# Fitting a nanobody to a Ruminobacter dehydratase

This site on the 3-hydroxymyristoyl/3-hydroxydecanoyl-(acyl carrier protein) dehydratase from Ruminobacter poses a mixed chemical problem. A binder must cover hydrophobic helical side chains, satisfy the backbone of an exposed strand and accommodate loops bearing polar and charged groups.

Target sequence: MNLPDFGKSEVSENSLRIQARFPEKLDWFNGHFEYRKIFPGVGQLYVISRLAEKFFGINLNTDGVSFDTVKYNHMIFPETEAVISISVGNGSLSFVIADASDESMIYSQGKISFGK

Starting nanobody (VHH): QWQLVESGGGLVQAGGSLRLSCTASGFAVSDYVMAWYRQTAGNEREWVAFIFPDGVLIYAKSVKGRFTISRDNAKNTVYLQMNSLKPEDTAVYYCATLSSSSPNDGASHWGQGTPVTVSS

The predicted pose of the binder on its target:
């Protein structure tokens, strides 16, 4: 499994804001779309889960994580540059994946629940 | 050619448990994202749980804490342990393997489905 190329991050106890570039070489882009490769939604959930593990210590293997209210607004193509924002709340995380050049362009958003 | 065969569905009372099995042929379940989906009448299929090659587990909120996805690589089989079942869990359950090419979390290969009915 490959992760995006992460750039600058702004980290606090309750938030992460991190630059991410989705290079065409990612295994997630391998597929059957002859004229357009797309970073799939399941791959986006995986990326968010790995960031939650790294920055907020969420365990991914024992009980796993759950996602709620996930919306996929726009497709992520190869070489997309995005900003991923994660905000921590009461037993959950909210995430947004937005375009780095125009943060009003939302690729996806939703919530991660962890623990009980 | 890749095949997925589900089993273990049936009728169960609310509060009960079922274990679904999905045996794969043509590929190793440890090499791909494996998933359970479900479909209720009149609705699109919705994902329920994923298990990733590296062991990451992801669940839909509605089943977290009640359902557990797991795999047995030696038997090339993926399981869904479903506990504390509710009438709203009534659906046809599908095992799937995911392709990285799917734009909407869609699977590249599906089993035939196994019906689960939870009576109140």
């Amino acid at each position: 499994m490959n992760l995006p190329d992460f750039g600058k991050s702004e980290v606090s106890e309750n938030s992460l804001r991190i630059q991410a570039r989705f290079p065409e070489k990612l295994d997630w882009f391998n597929g059957h779309f002859e004229y357009r490769k797309i970073f799939p939604g399941v791959g986006q959930l995986y990326v968010i889960s790995r960031l939650a593990e790294k920055f907020f210590g969420i365990n991914l293997n024992t009980d796993g994580v759950s996602f709620d209210t996930v919306k996929y607004n726009h497709m992520i193509f190869p070489e997309t540059e995005a900003v991923i924002s994660i905000s921590v709340g009461n037993g959950s995380l909210s995430f947004v994946i937005a375009d780095a050049s125009d943060e009003s362009m939302i690729y996806s958003q939703g919530k991660i629940s962890f623990g009980k | 050619q890749w095949q997925l065969v589900e089993s273990g569905g049936g009728l169960v009372q609310a509060g009960g448990s079922l274990r679904l099995s999905c045996t794969a042929s043509g590929f190793a379940v440890s090499d791909y994202v494996m998933a359970w989906y479900r479909q209720t009448a009149g609705n699109e299929r919705e994902w329920v749980a994923f298990i990733f090659p590296d062991g990451v587990l992801i669940y839909a909120k509605s089943v977290k804490g009640r359902f557990t996805i797991s795999r047995d690589n030696a038997k090339n089989t993926v399981y869904l342990q479903m506990n504390s079942l509710k009438p709203e869990d009534t659906a046809v359950y599908y095992c799937a393997t995911l392709s990285s090419s799917s734009p909407n979390d869609g699977a590249s290969h599906w089993g035939q489905g196994t019906p689960v009915t939870v009576s109140s």

All structures and effects on binding described here are computed, not measured. Residues are numbered sequentially along each chain, without an antibody numbering scheme. Each design is compared with the baseline, the best design so far, which is initially the starting nanobody.

## 1. D54T

Q: What happens when threonine replaces Asp54 in the binder's CDR2?

A: D54T is predicted to be strongly deleterious. Asp54 forms a salt bridge with target Arg50, and both rests against and hydrogen-bonds to target Tyr46. The variant cannot be placed reliably, but losing the negative charge is a plausible cause.

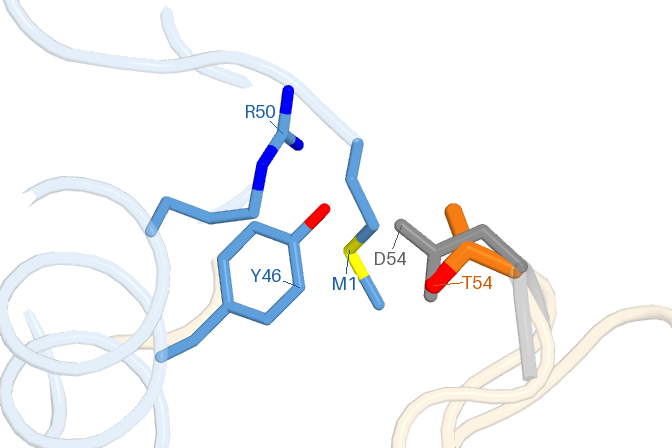
D54T overlaid on the earlier pose, with the old side chain gray, the new one orange and target Met1, Tyr46 and Arg50 blue. In every panel, a dashed line is a polar contact in that particular model; some don't hold up in repeat predictions, and the text doesn't count them.

## 2. L57Y

Q: How does an aromatic ring fare at CDR2 position 57?

A: L57Y is expected to reduce affinity sharply. The backbone of Leu57 hydrogen-bonds to those of target Leu60 and Val65. No dependable structure emerges for tyrosine, whose bulk may disturb that pairing.

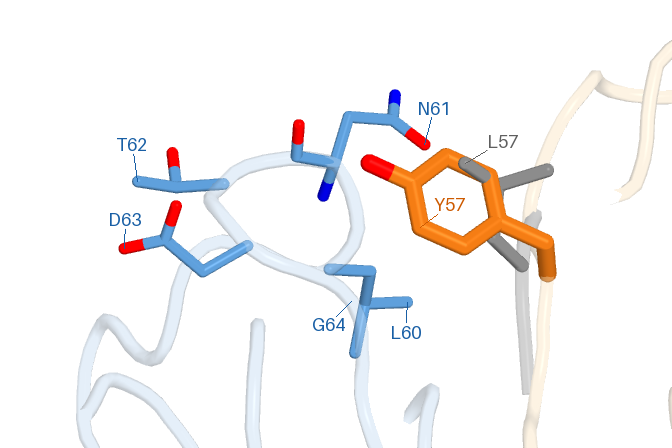
L57Y beside target residues Leu60 through Gly64.

## 3. L57N

Q: What about a smaller, polar residue there?

A: L57N is also predicted to be highly deleterious, and its binding geometry is uncertain. Asparagine has the same backbone groups as leucine, so leucine's shape or hydrophobicity probably helps position them. Excess bulk alone cannot explain both results.

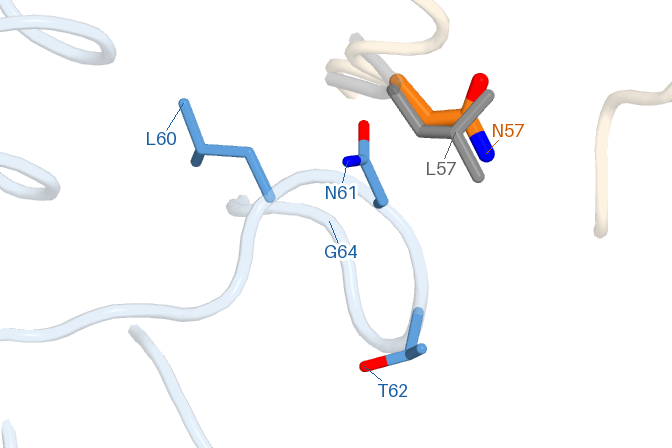
L57N with target Leu60, Asn61, Thr62 and Gly64.

## 4. F52Y/S102G

Q: What follows from adding a hydroxyl in CDR2 and removing a side chain in CDR3?

A: F52Y/S102G is predicted to be neutral and is not kept. Phe52 lies against target Trp28, Val42 and Tyr46; tyrosine retains both aromatic partners and hydrogen-bonds to the Val42 backbone. Gly102 grazes target Ile38 and Pro40, where serine had no stable contact, and binder Val33 gains packing against target Trp28. These additions bring no clear net benefit.

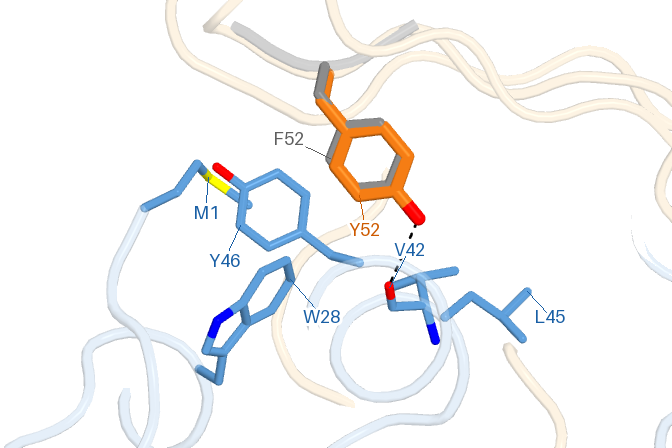
F52Y among target Trp28, Val42, Leu45 and Tyr46.

## 5. Y59T/S102D

Q: How does threonine in CDR2 combine with aspartate in CDR3?

A: Y59T/S102D is expected to reduce affinity greatly. Tyr59 pairs its backbone with target Val65 and Phe67 and leans on Ser66, while binder Ser102 has no steady partner. Disturbed strand pairing is possible, but the modelled complex is unreliable and neither mutation is tested alone.

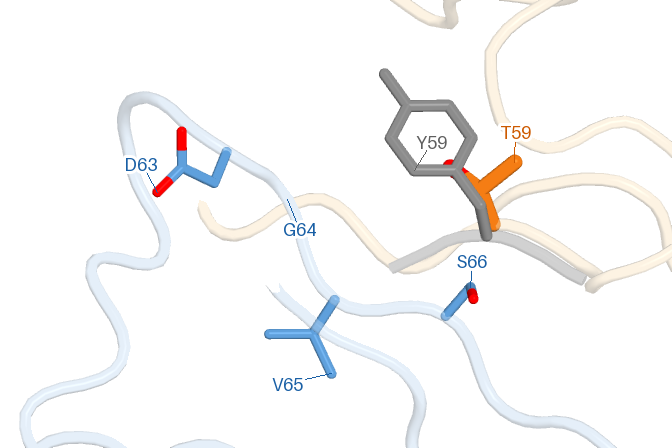
Y59T alongside target Asp63, Gly64, Val65 and Ser66.

## 6. L98R

Q: What does arginine do in place of Leu98 in CDR3?

A: L98R is predicted to be beneficial and becomes the baseline. Leucine sits against target Val42, whereas arginine only brushes Pro40 and Val42. Its long chain can offer nonpolar surface, but these light contacts do not explain the gain.

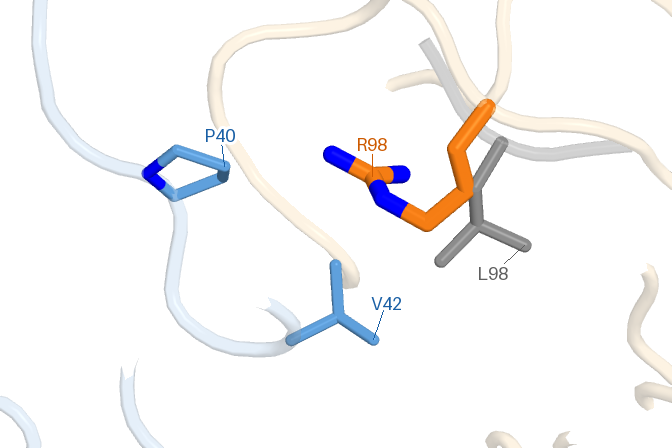
L98R near target Pro40 and Val42.

## 7. N104S/D105G

Q: What if two neighbouring CDR3 residues both shrink?

A: N104S/D105G is expected to enhance affinity, and both mutations are carried forward. Position 104 makes no lasting contact before or after. Gly105, unlike the aspartate, lightly meets target Ile38 and Pro40. Removing a charge near these nonpolar residues may help, though the credit belongs to the pair.

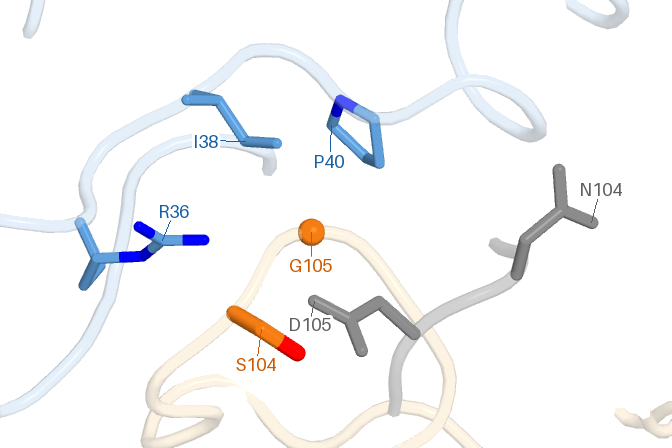
N104S/D105G near target Arg36, Ile38 and Pro40, with the old binder overlaid on the new pose.

## 8. S100G

Q: How does glycine compare with serine at CDR3 position 100?

A: S100G is predicted to be beneficial, so it joins the baseline. Ser100 makes a backbone hydrogen bond with target Gly31. Gly100 merely skims target Asn30, but binder Ser101 now pairs with the Asn30 backbone, suggesting that the loop settles into a better arrangement.

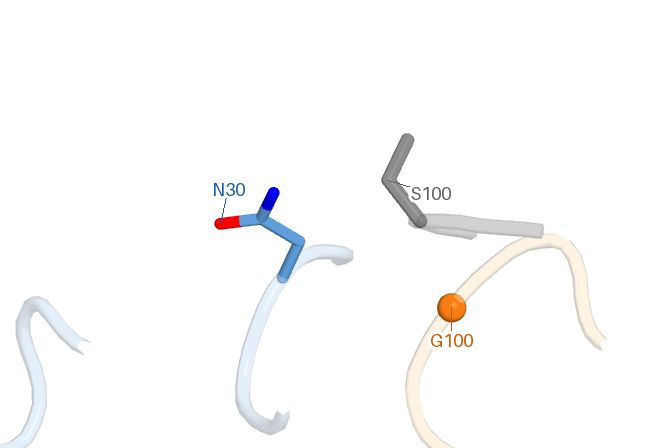
S100G next to target Asn30.

## 9. R98V

Q: What is the effect of a short, branched side chain at CDR3 position 98?

A: R98V is expected to reduce affinity substantially. In the baseline, Arg98 rests on target Pro40; valine contacts Val42 instead, as leucine did. Binder Ser101 loses its bond to target Asn30, and binder Pro103 leaves target Tyr35. Arginine may therefore support the placement of the wider loop.

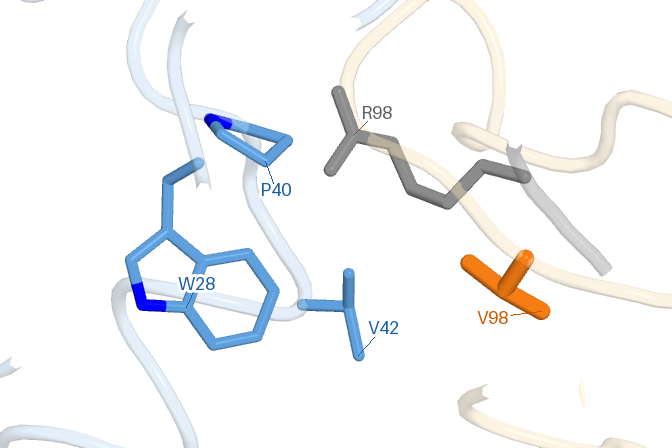
R98V with target Trp28, Pro40 and Val42.

## 10. L57Y

Q: How does tyrosine at CDR2 position 57 behave with the current CDR3?

A: Again, L57Y is predicted to be strongly deleterious. Leucine's backbone bonds to target Leu60 and Val65, and its packing against Asn61, give way to glancing contacts with these residues and Gly64. Binder Asp54 also loses its backbone bond to target Asn61, consistent with a displaced CDR2.

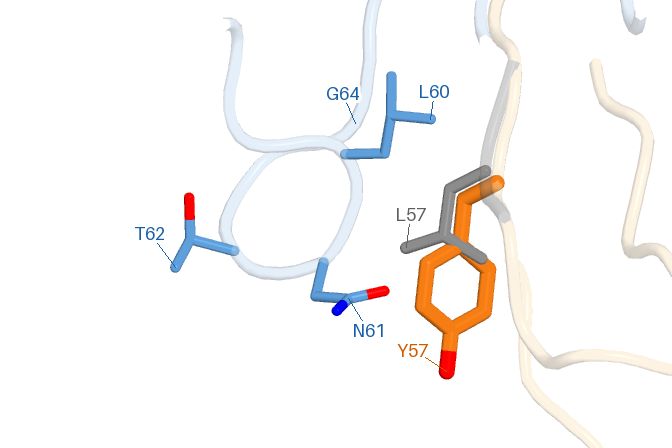
L57Y beside target Leu60, Asn61, Thr62 and Gly64.

## 11. F50A/L57D

Q: What comes of trimming one CDR2 side chain and making another acidic?

A: F50A/L57D is expected to reduce affinity markedly. Ala50 lacks phenylalanine's contact with target Val42, and Asp57 keeps none of leucine's interactions. Binder Asp54 and Gly55 lose their bonds to target Asn61, as does binder Ser101 to target Asn30. Binder Val33 and Trp47 now reach target Val42, and binder Gly105 pairs with target Gly41, but these gains evidently do not compensate.

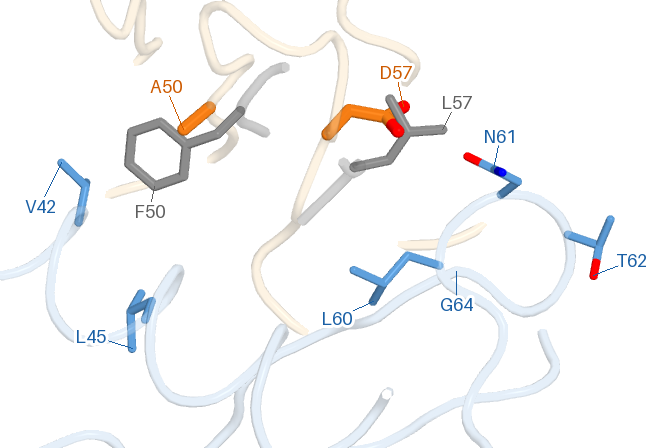
F50A/L57D with target Val42, Leu45, Leu60 and Asn61.

## 12. D54H/S102V

Q: How do histidine in CDR2 and valine in CDR3 fare together?

A: D54H/S102V is predicted to be severely deleterious, with no trustworthy bound structure. Asp54 engages target Tyr46, Arg50 and Asn61, while binder Ser102 only grazes target Ile38. Given D54T, removing the carboxylate is the likelier cause, although valine may contribute.

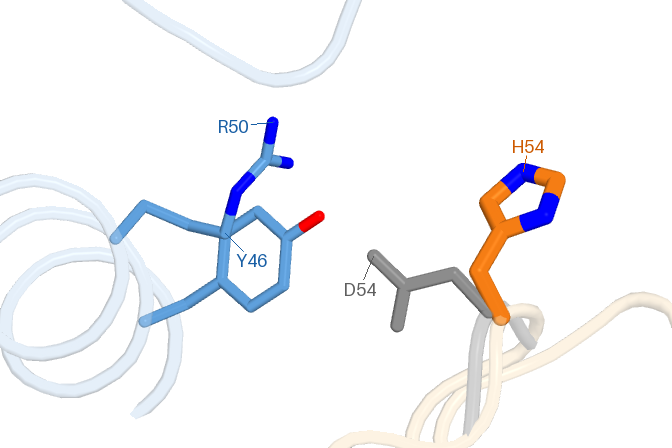
D54H superimposed on the earlier pose, with target Tyr46 and Arg50.

## 13. V56R/G105D

Q: What happens with a positive charge in CDR2 and a negative one in CDR3?

A: V56R/G105D is expected to reduce affinity steeply. Val56 nestles against target Tyr46 and Leu60, and binder Gly105 brushes target Ile38 and Pro40. Charges may suit neither patch, but the variant's placement is too uncertain to tell.

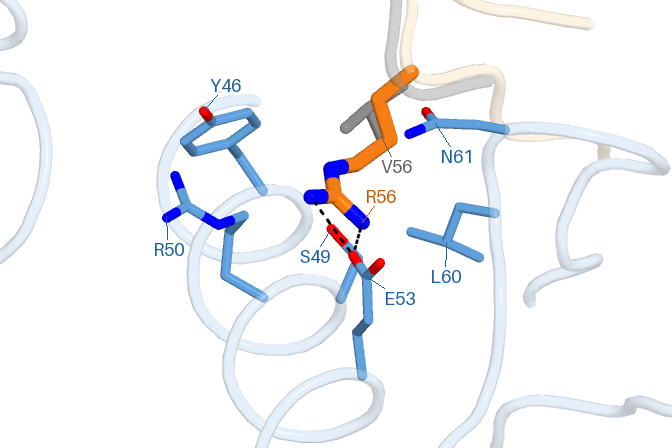
V56R amid target Tyr46, Arg50, Glu53 and Leu60.

## 14. V56G/G105F

Q: What if those same positions take glycine and phenylalanine?

A: This design, V56G/G105F, is likewise predicted to be highly deleterious and yields no convincing complex. Glycine removes the side chain that meets target Tyr46 and Leu60, while phenylalanine might crowd target Ile38 and Pro40. Either or both could be responsible.

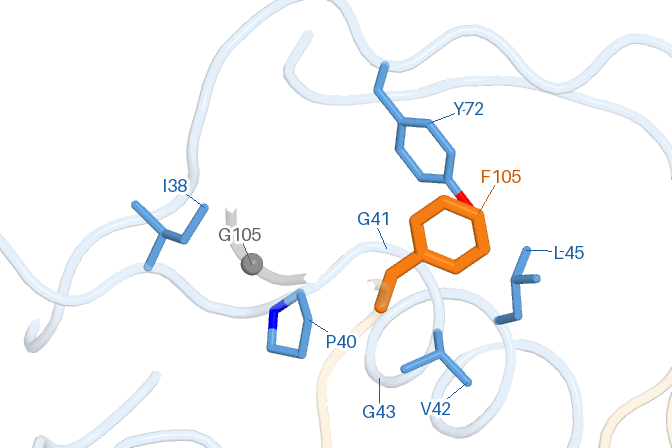
G105F overlaid on the earlier pose, near target Ile38, Pro40, Gly41 and Val42.

## 15. F52E/S101L

Q: What results from glutamate in CDR2 together with leucine in CDR3?

A: F52E/S101L is expected to reduce affinity greatly, and its new contacts cannot be assigned. The mutations replace the ring covering target Trp28, Val42 and Tyr46 and alter the residue paired with target Asn30. Burying a carboxylate in that hydrophobic patch is probably costly, though its effect is not isolated.

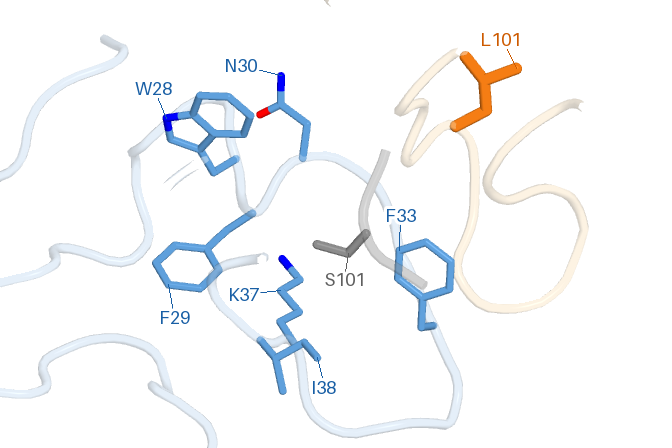
S101L superimposed on the earlier pose, with target Trp28, Phe29, Asn30 and Phe33.

## 16. G100Q

Q: How does glutamine compare with glycine at CDR3 position 100?

A: G100Q is predicted to be neutral, leaving the baseline unchanged. Glutamine lies against target Gly31, whereas glycine skims target Asn30. Small size or flexibility alone therefore seems insufficient to explain glycine's advantage over serine.

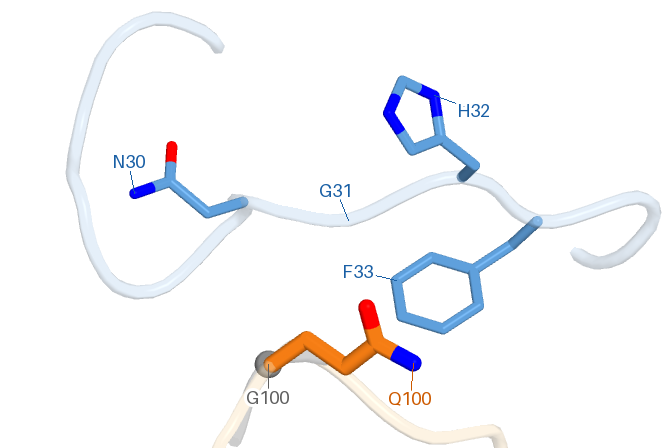
G100Q beside target Asn30, Gly31, His32 and Phe33.

## What this target wants from a binder

The best design overall is design 8, carrying L98R/S100G/N104S/D105G. Together these mutations are expected to enhance affinity greatly over the start, and the interface is modelled with confidence.

Final sequence: QWQLVESGGGLVQAGGSLRLSCTASGFAVSDYVMAWYRQTAGNEREWVAFIFPDGVLIYAKSVKGRFTISRDNAKNTVYLQMNSLKPEDTAVYYCATRSGSSPSGGASHWGQGTPVTVSS

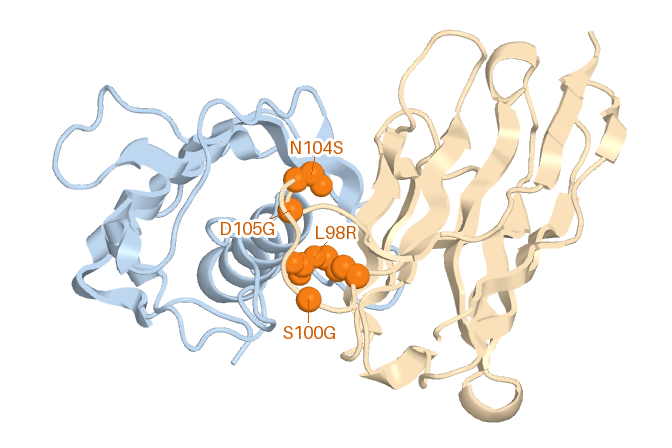
The whole final complex, with the target pale blue, the binder pale orange and side chains that differ from the start as orange spheres.

The predictions favor an interface built around CDR2 and its adjoining framework. Binder Leu57, Tyr59 and Lys61 pair with the backbone of target Leu60, Val65 and Phe67. Binder Trp47, Phe50, Phe52, Val56 and Ile58 cover the hydrophobic surface, and Asp54 supplies a carboxylate for target Tyr46 and Arg50. Tyrosine also appears acceptable at binder position 52.

In CDR3, they favor Arg98 against target Pro40, glycine or glutamine at 100, and the small Ser104/Gly105 pair. In the best design, this loop also pairs Ser101 with the backbone of target Asn30.

The models argue against removing the charge at binder position 54, putting tyrosine or asparagine at 57, or using leucine or valine at 98. Shrinking or charging the hydrophobic CDR2 residues also looks unfavorable, as does bulk or charge at 105, though that evidence comes only from paired mutations.